# A minibinder on the helices and loops of EpsF

The surface in question on the glycosyltransferase EpsF, from Phyllobacteriaceae, is made of helices and adjoining loops. It mixes leucines, methionines, prolines and aromatic rings with a few polar and charged side chains.

Target sequence: MRVLYLTEGTYHLDTPIAPILEGMGVSIRVLPIQELRGAGSRNRAMNKVHRYLPSASMVRSIKRAIEDFSPDIIHIGQGRTVALPVMLALRGMPEMPVVFSHGAIEGLNLLSPFDWMTYFNRRITRLLVPSKAHVNNWMGRPLLRRAIGSGRCDVLPHAIAPSPELGETERAALRARYGFAADEIVVGTVCWIRPIKNLAFVADIVRRLGPPFVFAVVGSGSETELERIRQAGGDRLRLLGKIPGARDMMAAFDIFVTPSRLPGESFGLAPAEAMAAGVPVLTMNFGGTAEIIEQGVSGFGLPYDPDAWSGALKLLAGDVERRKAMGLAARERIATSFSPEAIGLNCYHLYANLLRSGAPGFVDRLLVAPVASRQPKSRR

Starting binder, 66 residues: GWKEYIKFVLKNASPENARALRKAIKSGDISDIMMTIMQVAAEQDNYGELDNDEKDKEIVQYFELQ

Computed backbone of the complex, before any changes:
Amino acid sequence: MRVLYLTEGTYHLDTPIAPILEGMGVSIRVLPIQELRGAGSRNRAMNKVHRYLPSASMVRSIKRAIEDFSPDIIHIGQGRTVALPVMLALRGMPEMPVVFSHGAIEGLNLLSPFDWMTYFNRRITRLLVPSKAHVNNWMGRPLLRRAIGSGRCDVLPHAIAPSPELGETERAALRARYGFAADEIVVGTVCWIRPIKNLAFVADIVRRLGPPFVFAVVGSGSETELERIRQAGGDRLRLLGKIPGARDMMAAFDIFVTPSRLPGESFGLAPAEAMAAGVPVLTMNFGGTAEIIEQGVSGFGLPYDPDAWSGALKLLAGDVERRKAMGLAARERIATSFSPEAIGLNCYHLYANLLRSGAPGFVDRLLVAPVASRQPKSRR
Amino acid sequence: GWKEYIKFVLKNASPENARALRKAIKSGDISDIMMTIMQVAAEQDNYGELDNDEKDKEIVQYFELQ
């Protein structure tokens, strides 16, 4: 089978699965459309909105690339900015399977023409999202459910590359590099710092717990949000700023936290990477990150309750052997259930199923299929 | 609003594109209407002024935060 994968640039989250798919006989061509931007009219207005809108030249270039490659499947690998020109290029072309990957749980708008060109457009055969929580959030809103269409979503989690296992000497050196004392319990997080990340909640809990706890926050955000976190965390807070390669420092943490408010994370790449580094995760008991952890084994999904979070932090701080065992279980869960091999195989089955569904005269029964069409409905 | 934008697109459209857009509007299919509006604007290389006040800030935020 031949898959044309369209993305904004050369880096993409699905890069780890491309070699797996190729090893299974899929001919994948990646087309970064960033190279086609700027092949536009001299008369276009230069405001920020117009930089996202496709030119006729860009649409023609995409259409030619589709015709030249003759794909069996088109996969749109990023959000609206990739999808808009692709959808325009597909007009007047023969019907074929189109898959559209989306990584954010919120942000759909029934009043936006751009969403009616993409997420709500039935020319897209399947919407691909990283968690059941993501599907349930959309399907729990009646107008969105009608616009998207029940049964058009598949769940494909992100693939997480393995992380090297550090020996105690290497880990101690890593902790020293970032200023963590040997006796400190480092509660850590890595994110783009926004109000929805709810970091002041954990900061206040860690401040009240006191030594040996510290709250290490890696990332950038507005000064308003940073000040809220400082006020909450006091002298227990370590704001480390943006660190290139922050994935590589995850092993320095004792406990990773993701206290994001409703609707939670679509997947939670940072907590999944912390798990790959052997770090147990505390998260809310909702959202996509709750699906990645195994409750009580690789971490905890907790209610939005300071006492529950404080209790879990004290439990893991006071029981080194349990904390280490949870970290090992977290690493194993990523290596088996969220590896490039596991996710690549599921992606292959999704593609094979799409091609089989369109074949006239022969109906092959799939014994193994993507899970998306069988997701449980929201309780609310 | 969108009525005014549709009038803008129709004013500058070729006769063929104007017929296609009117046909799409008559169909009542929201996706086809929106696709046809934006296809005509792209082919003309003239999106006009998609309201560039506070709505433009919201649209930019909409694209950049995704």
């Amino acid at each position: 089978m031949r898959v044309l994968y369209l993305t904004e640039g050369t880096y993409h989250l699905d890069t780890p699965i491309a070699p797996i798919l190729e090893g299974m006989g899929v001919s994948i061509r990646v087309l970064p459309i960033q190279e086609l931007r700027g092949a536009g009219s001299r008369n276009r207005a230069m405001n920020k909105v117009h930089r996202y809108l496709p030119s006729a030249s860009m649409v023609r270039s995409i259409k030619r690339a589709i015709e030249d490659f003759s794909p069996d499947i088109i996969h749109i690998g990023q959000g609206r900015t990739v999808a808009l020109p692709v959808m325009l290029a597909l007009r007047g072309m023969p019907e074929m399977p189109v898959v559209f990957s989306h990584g954010a749980i919120e942000g759909l708008n029934l009043l936006s023409p751009f969403d009616w060109m993409t997420y709500f457009n039935r020319r897209i055969t399947r919407l691909l999202v990283p968690s059941k929580a993501h599907v349930n959030n959309w399907m729990g809103r009646p107008l969105l459910r009608r616009a998207i269409g029940s049964g058009r979503c598949d769940v494909l989690p992100h693939a997480i590359a393995p992380s090297p296992e550090l020996g105690e000497t290497e880990r101690a050196a890593l902790r020293a590099r970032y200023g963590f004392a040997a006796d400190e319990i480092v509660v850590g997080t890595v994110c783009w710092i926004r109000p929805i990340k709810n970091l002041a909640f954990v900061a206040d809990i860690v401040r009240r717990l006191g030594p040996p706890f510290v709250f290490a926050v890696v990332g950038s955000g507005s000064e308003t949000e940073l000040e809220r976190i400082r006020q909450a965390g006091g002298d227990r807070l370590r704001l480390l700023g943006k660190i290139p390669g922050a994935r590589d420092m995850m092993a320095a943490f004792d406990i990773f936290v993701t206290p994001s408010r409703l609707p939670g994370e679509s997947f939670g790449l940072a907590p999944a990477e912390a798990m790959a580094a052997g770090v147990p995760v505390l998260t809310m008991n909702f959202g996509g990150t709750a699906e990645i952890i195994e409750q009580g084994v690789s971490g905890f999904g907790l209610p939005y309750d300071p006492d529950a979070w404080s209790g879990a932090l004290k439990l893991l701080a006071g029981d080194v052997e349990r904390r280490k065992a949870m970290g090992l279980a977290a690493r194993e869960r990523i290596a088996t259930s969220f590896s490039p091999e596991a996710i690549g195989l599921n992606c292959y089955h999704l593609y094979a199923n799409l091609l089989r569904s369109g074949a006239p005269g022969f109906v092959d029964r799939l014994l193994v299929a993507p899970v998306a069409s069988r997701q449980p409905k929201s309780r609310r | 609003g969108w009525k005014e934008y549709i009038k803008f697109v129709l004013k500058n459209a070729s006769p063929e594109n104007a017929r296609a857009l009117r046909k799409a509007i008559k169909s009542g299919d929201i996706s086809d209407i929106m696709m046809t509006i934006m296809q005509v604007a792209a082919e003309q290389d003239n999106y006009g002024e998609l309201d560039n006040d506070e709505k433009d800030k919201e649209i930019v935020q909409y694209f950049e935060l995704q």

Every structure and binding effect described here is predicted by computation, not measured. Each round mutates the incumbent, the best design so far, and is judged against it. Target residues are always labelled as such; all others belong to the binder.

## Helices 3 and 4 and the loop between them

Round 1 combines F63->R in helix 4 with Q66->F at the C-terminus, and predicted binding comes out weaker than for the start. One mutation trades a ring for a charge, and the other adds a ring to the tail. Neither design has a reliable placement on the target, so contacts cannot explain the loss.

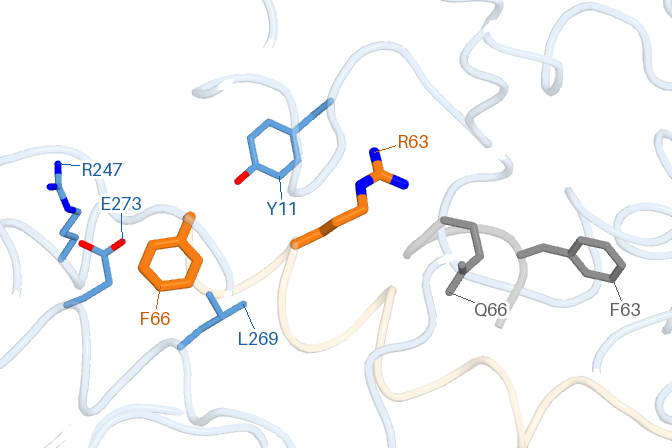
F63->R and Q66->F, with the old binder laid onto the new pose, old side chains gray, new ones orange, and target Y11, R247, L269 and E273 blue. Dashes in these pictures mark polar contacts in a single prediction; the discussion ignores those that don't recur across predictions.

Round 2 makes D45->G in the connecting loop, and the modelled interaction is weakened. The pose remains uncertain. Glycine removes a carboxylate and frees the backbone, which may loosen the loop.

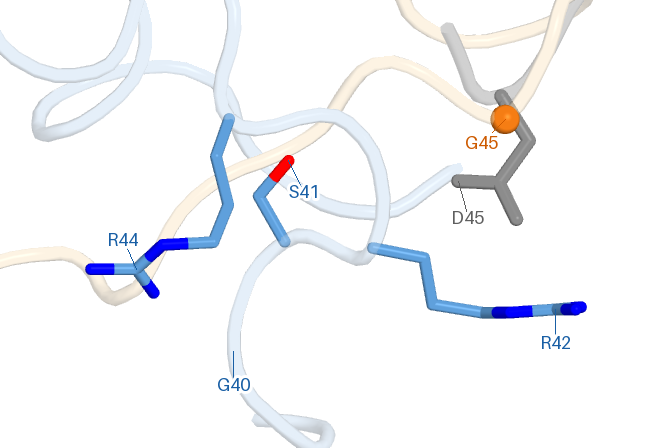
D45->G, with target G40, S41, R42 and R44.

With Q39->L in helix 3, the computed complex of round 3 seems more loosely bound. Leucine lacks glutamine's hydrogen-bonding amide, but without a dependable pose no lost partner can be named.

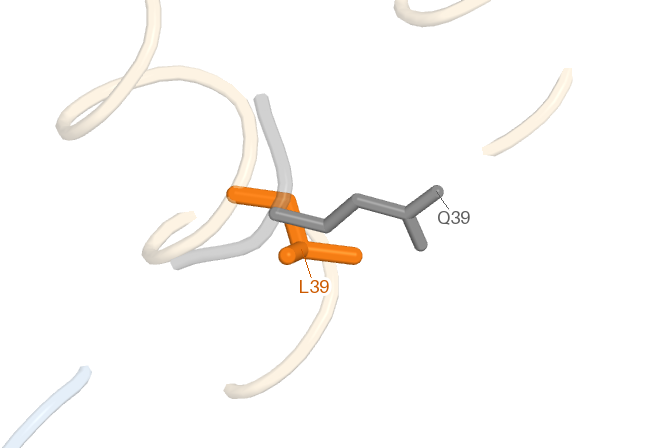
Q39->L, with the old binder laid onto the new pose and no target residue near enough to draw.

In round 4, with I59->T in helix 4, predicted binding comes out weaker. Threonine is smaller, more polar and less suited to a helix, so the fold may suffer, though there are no trustworthy contacts to consult. The start remains the incumbent.

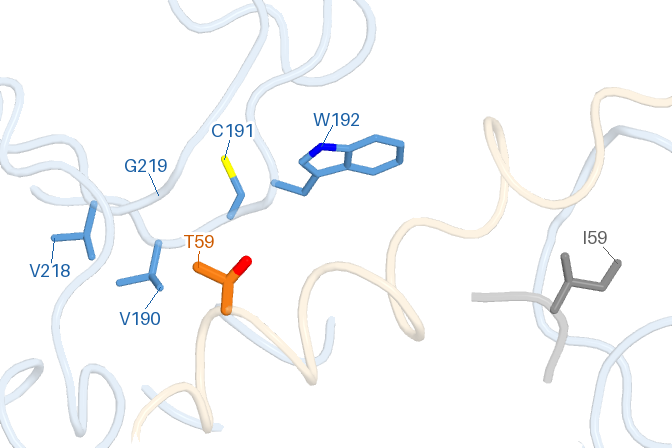
I59->T, with the old binder overlaid on the new pose near target V190, C191 and W192.

Round 5 makes E64->L, also in helix 4, and the modelled interaction is greatly strengthened. The previously unsettled binder now takes a well-defined position, with L64 against target L110 and W116. Leucine can shield these nonpolar side chains from water, whereas glutamate would probably pay heavily to bury its charge there. This variant becomes the incumbent.

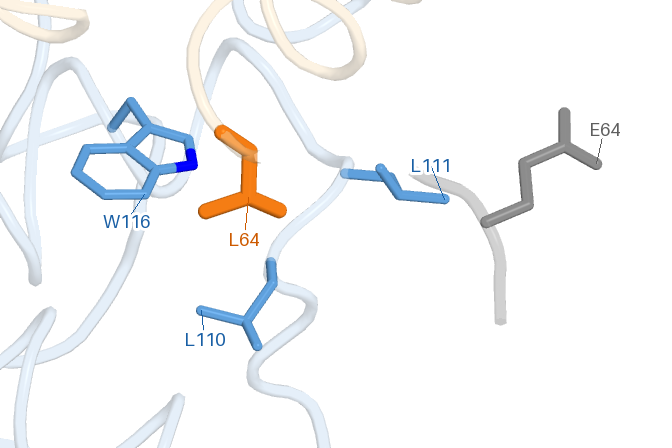
E64->L, with the old binder overlaid on the new pose beside target L110, L111 and W116.

## The connecting loop and the face of helix 3

With D45->V in round 6, the computed complex seems far more loosely bound. D45 has no consistent target partner, yet with valine the pose becomes uncertain. The cause may be internal: a nonpolar, beta-branched residue could disturb a loop shape that aspartate supports.

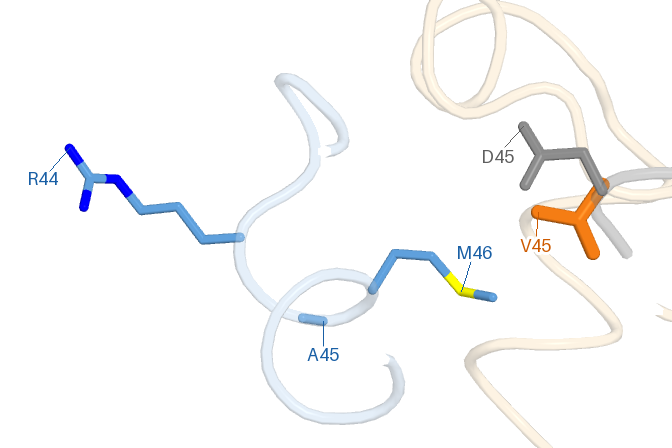
D45->V, with target R44, A45 and M46.

Round 7 pairs Q39->E with the loop mutation D51->F, and predicted binding comes out weaker. Q39 lies against target R91 and hydrogen-bonds to it; E39 forms a salt bridge instead. D51 touches target L53, while F51 also reaches target M46 and F114. The binder shifts, gaining contacts that include a salt bridge from D32 to target R91, but M38 leaves target L53, and D56 and K57 leave target P113. This round alone cannot apportion the blame.

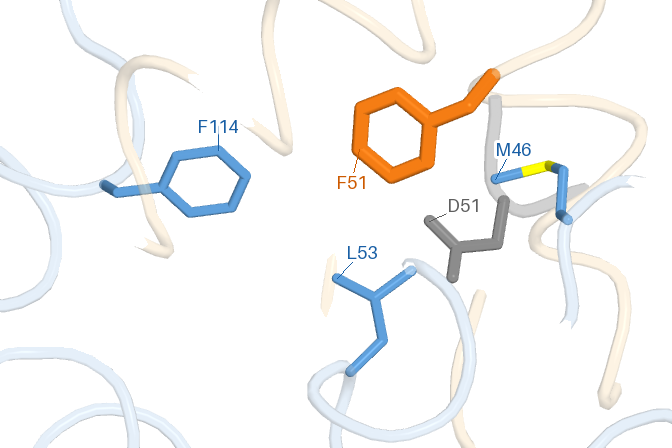
D51->F, with the old binder overlaid on the new pose beside target M46, L53 and F114.

Round 8 makes Q39->E alone, and the modelled interaction is greatly weakened. E39 stays against target R91, with a salt bridge replacing the neutral hydrogen bond, and D45 meets target R42. However, M38 again loses target L53, and K57 loses target P113. The salt bridge may not repay those losses and the cost of stripping water from a charge. Since the pair in round 7 fares less badly, F51 probably softens the damage there.

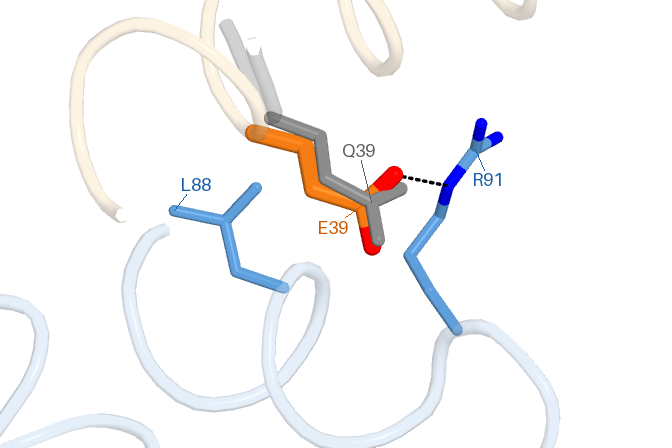
Q39->E, with target L88 and R91.

With T36->K in helix 3 and Y47->L in the loop, the computed complex of round 9 seems much more loosely bound. In the incumbent, T36 hydrogen-bonds to target R91, while Y47 rests on target L53 and hydrogen-bonds to the backbone of target P54. The variant has no reliable pose. Lysine could repel the arginine, and leucine lacks tyrosine's ring and hydroxyl, so either or both may be responsible.

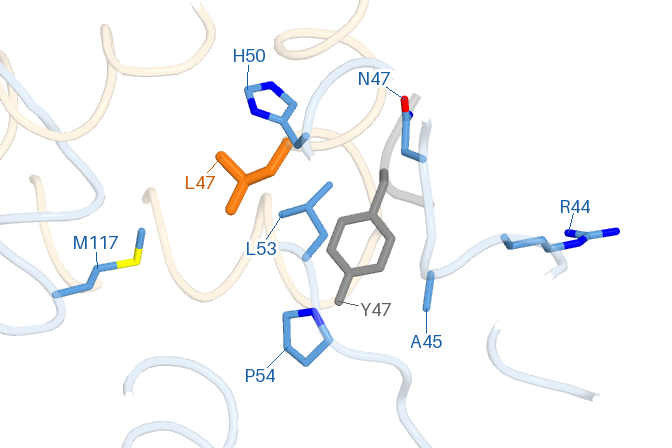
Y47->L, with the variant laid onto the earlier pose near target H50, L53 and P54.

## Along helix 4

In round 10, with L64->R, predicted binding comes out far weaker. Arginine gives up leucine's hold on target L110 and W116 and finds no lasting partner. The binder moves, Q61 loses target L111, and D51 meets target H50. Both charges tried at position 64 fare much worse than leucine, suggesting that this spot needs a nonpolar side chain. The incumbent still carries only E64->L.

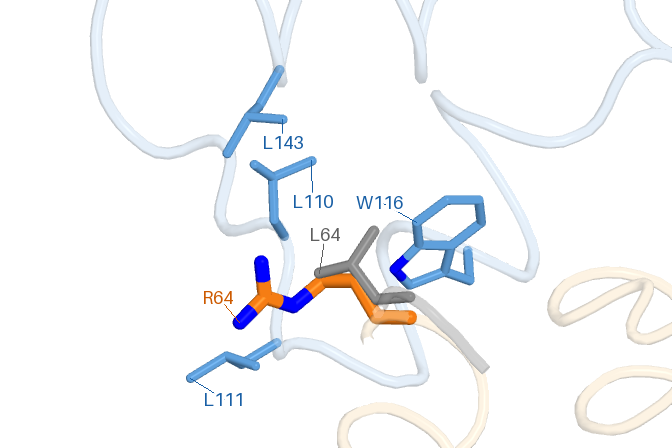
L64->R, with target L110, L111, W116 and L143.

Round 11 combines D53->E and D56->A in helix 4, and the modelled interaction is strengthened. D53 has no regular partner, and E53 only grazes target V49. Position 56 touches target P113 before and after, so the contacts explain little. Both new residues favor helices more than aspartate does, and alanine puts a methyl rather than a charge beside the proline. Neither can be credited separately, and both join the incumbent.

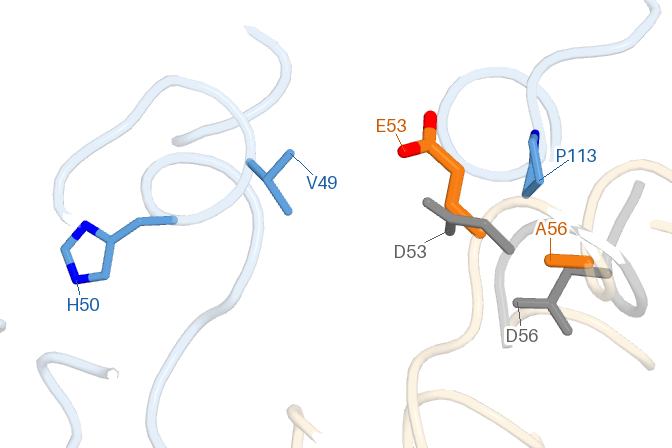
D53->E and D56->A, with target V49, H50 and P113.

## Helix 3 and the adjoining loop

With M34->R in helix 3 and D45->I in the loop, the computed complex of round 12 seems far more loosely bound. Beforehand, M34 nestles against target P113 and M117, and D45 just brushes target A56; afterwards, the binder's placement is uncertain. Arginine brings charge to a nonpolar spot, and isoleucine resembles the valine of round 6, but their effects cannot be separated.

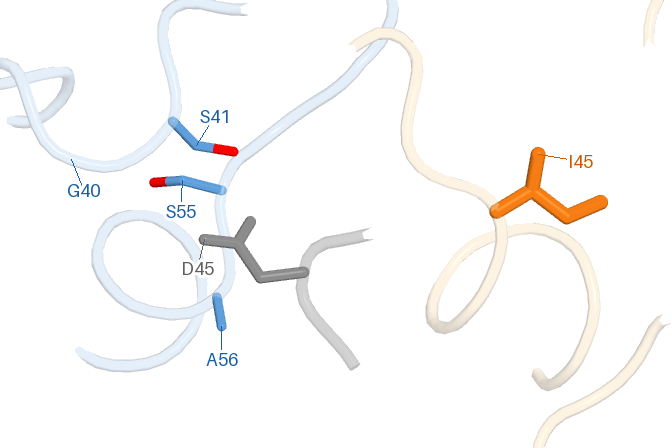
D45->I, with the variant laid onto the earlier pose near target G40, S41, S55 and A56.

Round 13 makes T36->W, and the modelled interaction is greatly weakened. Tryptophan leans on target R91 but loses threonine's hydrogen bond to it. A new hydrogen bond from D45 to the backbone of target A56 does not compensate. A small hydroxyl-bearing residue appears to suit this arginine better than a bulky ring.

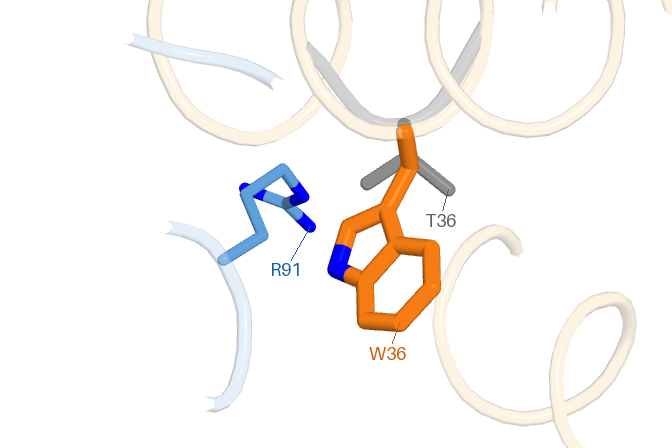
T36->W, with target R91.

In round 14, with Q39->I, predicted binding comes out weaker. Isoleucine touches target L88 and R91 but cannot make glutamine's hydrogen bond. Elsewhere, N17 gains a hydrogen bond to target R91, while M35 loses contact with that arginine. Leucine, glutamate and isoleucine have each fallen short here, which suggests a preference for the neutral, polar amide.

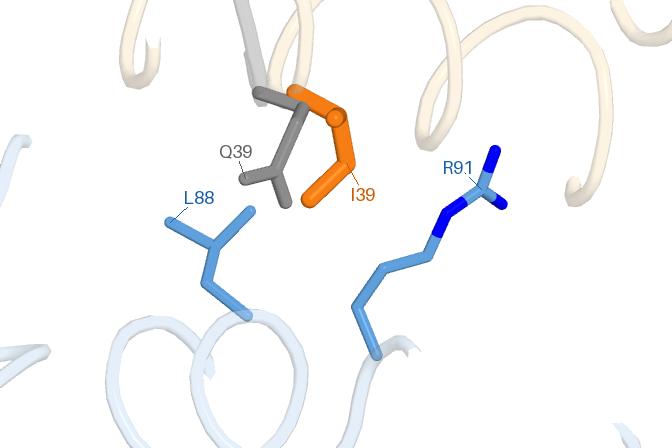
Q39->I, with target L88 and R91.

With D51->F alone in round 15, the computed complex seems more tightly bound. Where aspartate touches target L53, phenylalanine lies against target F114 and M117, plausibly burying more nonpolar surface. D45 also settles against target A56 and hydrogen-bonds to its backbone, and E53 reaches target F114. The mutation is kept: a useful change can be hidden by a harmful companion, as this one apparently is in round 7.

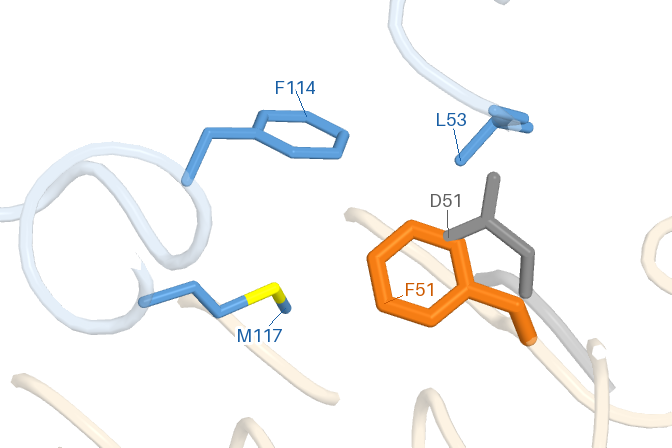
D51->F, with target L53, F114 and M117.

## The interface as a whole

The best design carries D51->F, D53->E, D56->A and E64->L, and is predicted to bind far more strongly than the start, with a well-defined interface.

Final sequence: GWKEYIKFVLKNASPENARALRKAIKSGDISDIMMTIMQVAAEQDNYGELFNEEKAKEIVQYFLLQ

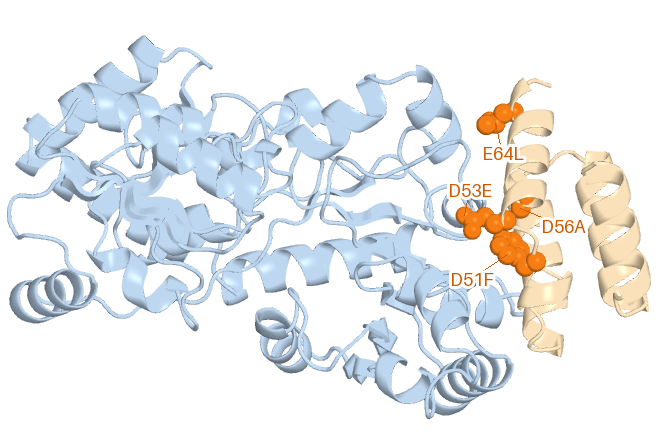
The final complex, with the target pale blue, the binder pale orange and side chains that differ from the start as orange spheres.

The predictions favor a broad nonpolar face. The clearest case is leucine at position 64, against target L110 and W116, followed by phenylalanine at 51, against target F114 and M117. On helix 3, I30, M34, M35 and M38 together cover target residues including L84, L88, W116 and M117. On helix 4, A56, K57 and V60 meet target P113. These latter roles rest on the modelled structure rather than on single mutations, and E53 and A56 are supported only as a pair.

Around that face, the predictions favor specific polar partners. Target R91 takes a small hydroxyl at 36, a neutral amide at 39 and a salt bridge from D32. S31, D45 and Y47 hydrogen-bond to the target's backbone.

They argue against charge at 64, bulk at 36, acidic or nonpolar replacements at 39, and glycine or branched nonpolar residues at 45. An added salt bridge or larger side chain deserves caution wherever it displaces an existing hydrogen bond or pulls its neighbors off the target.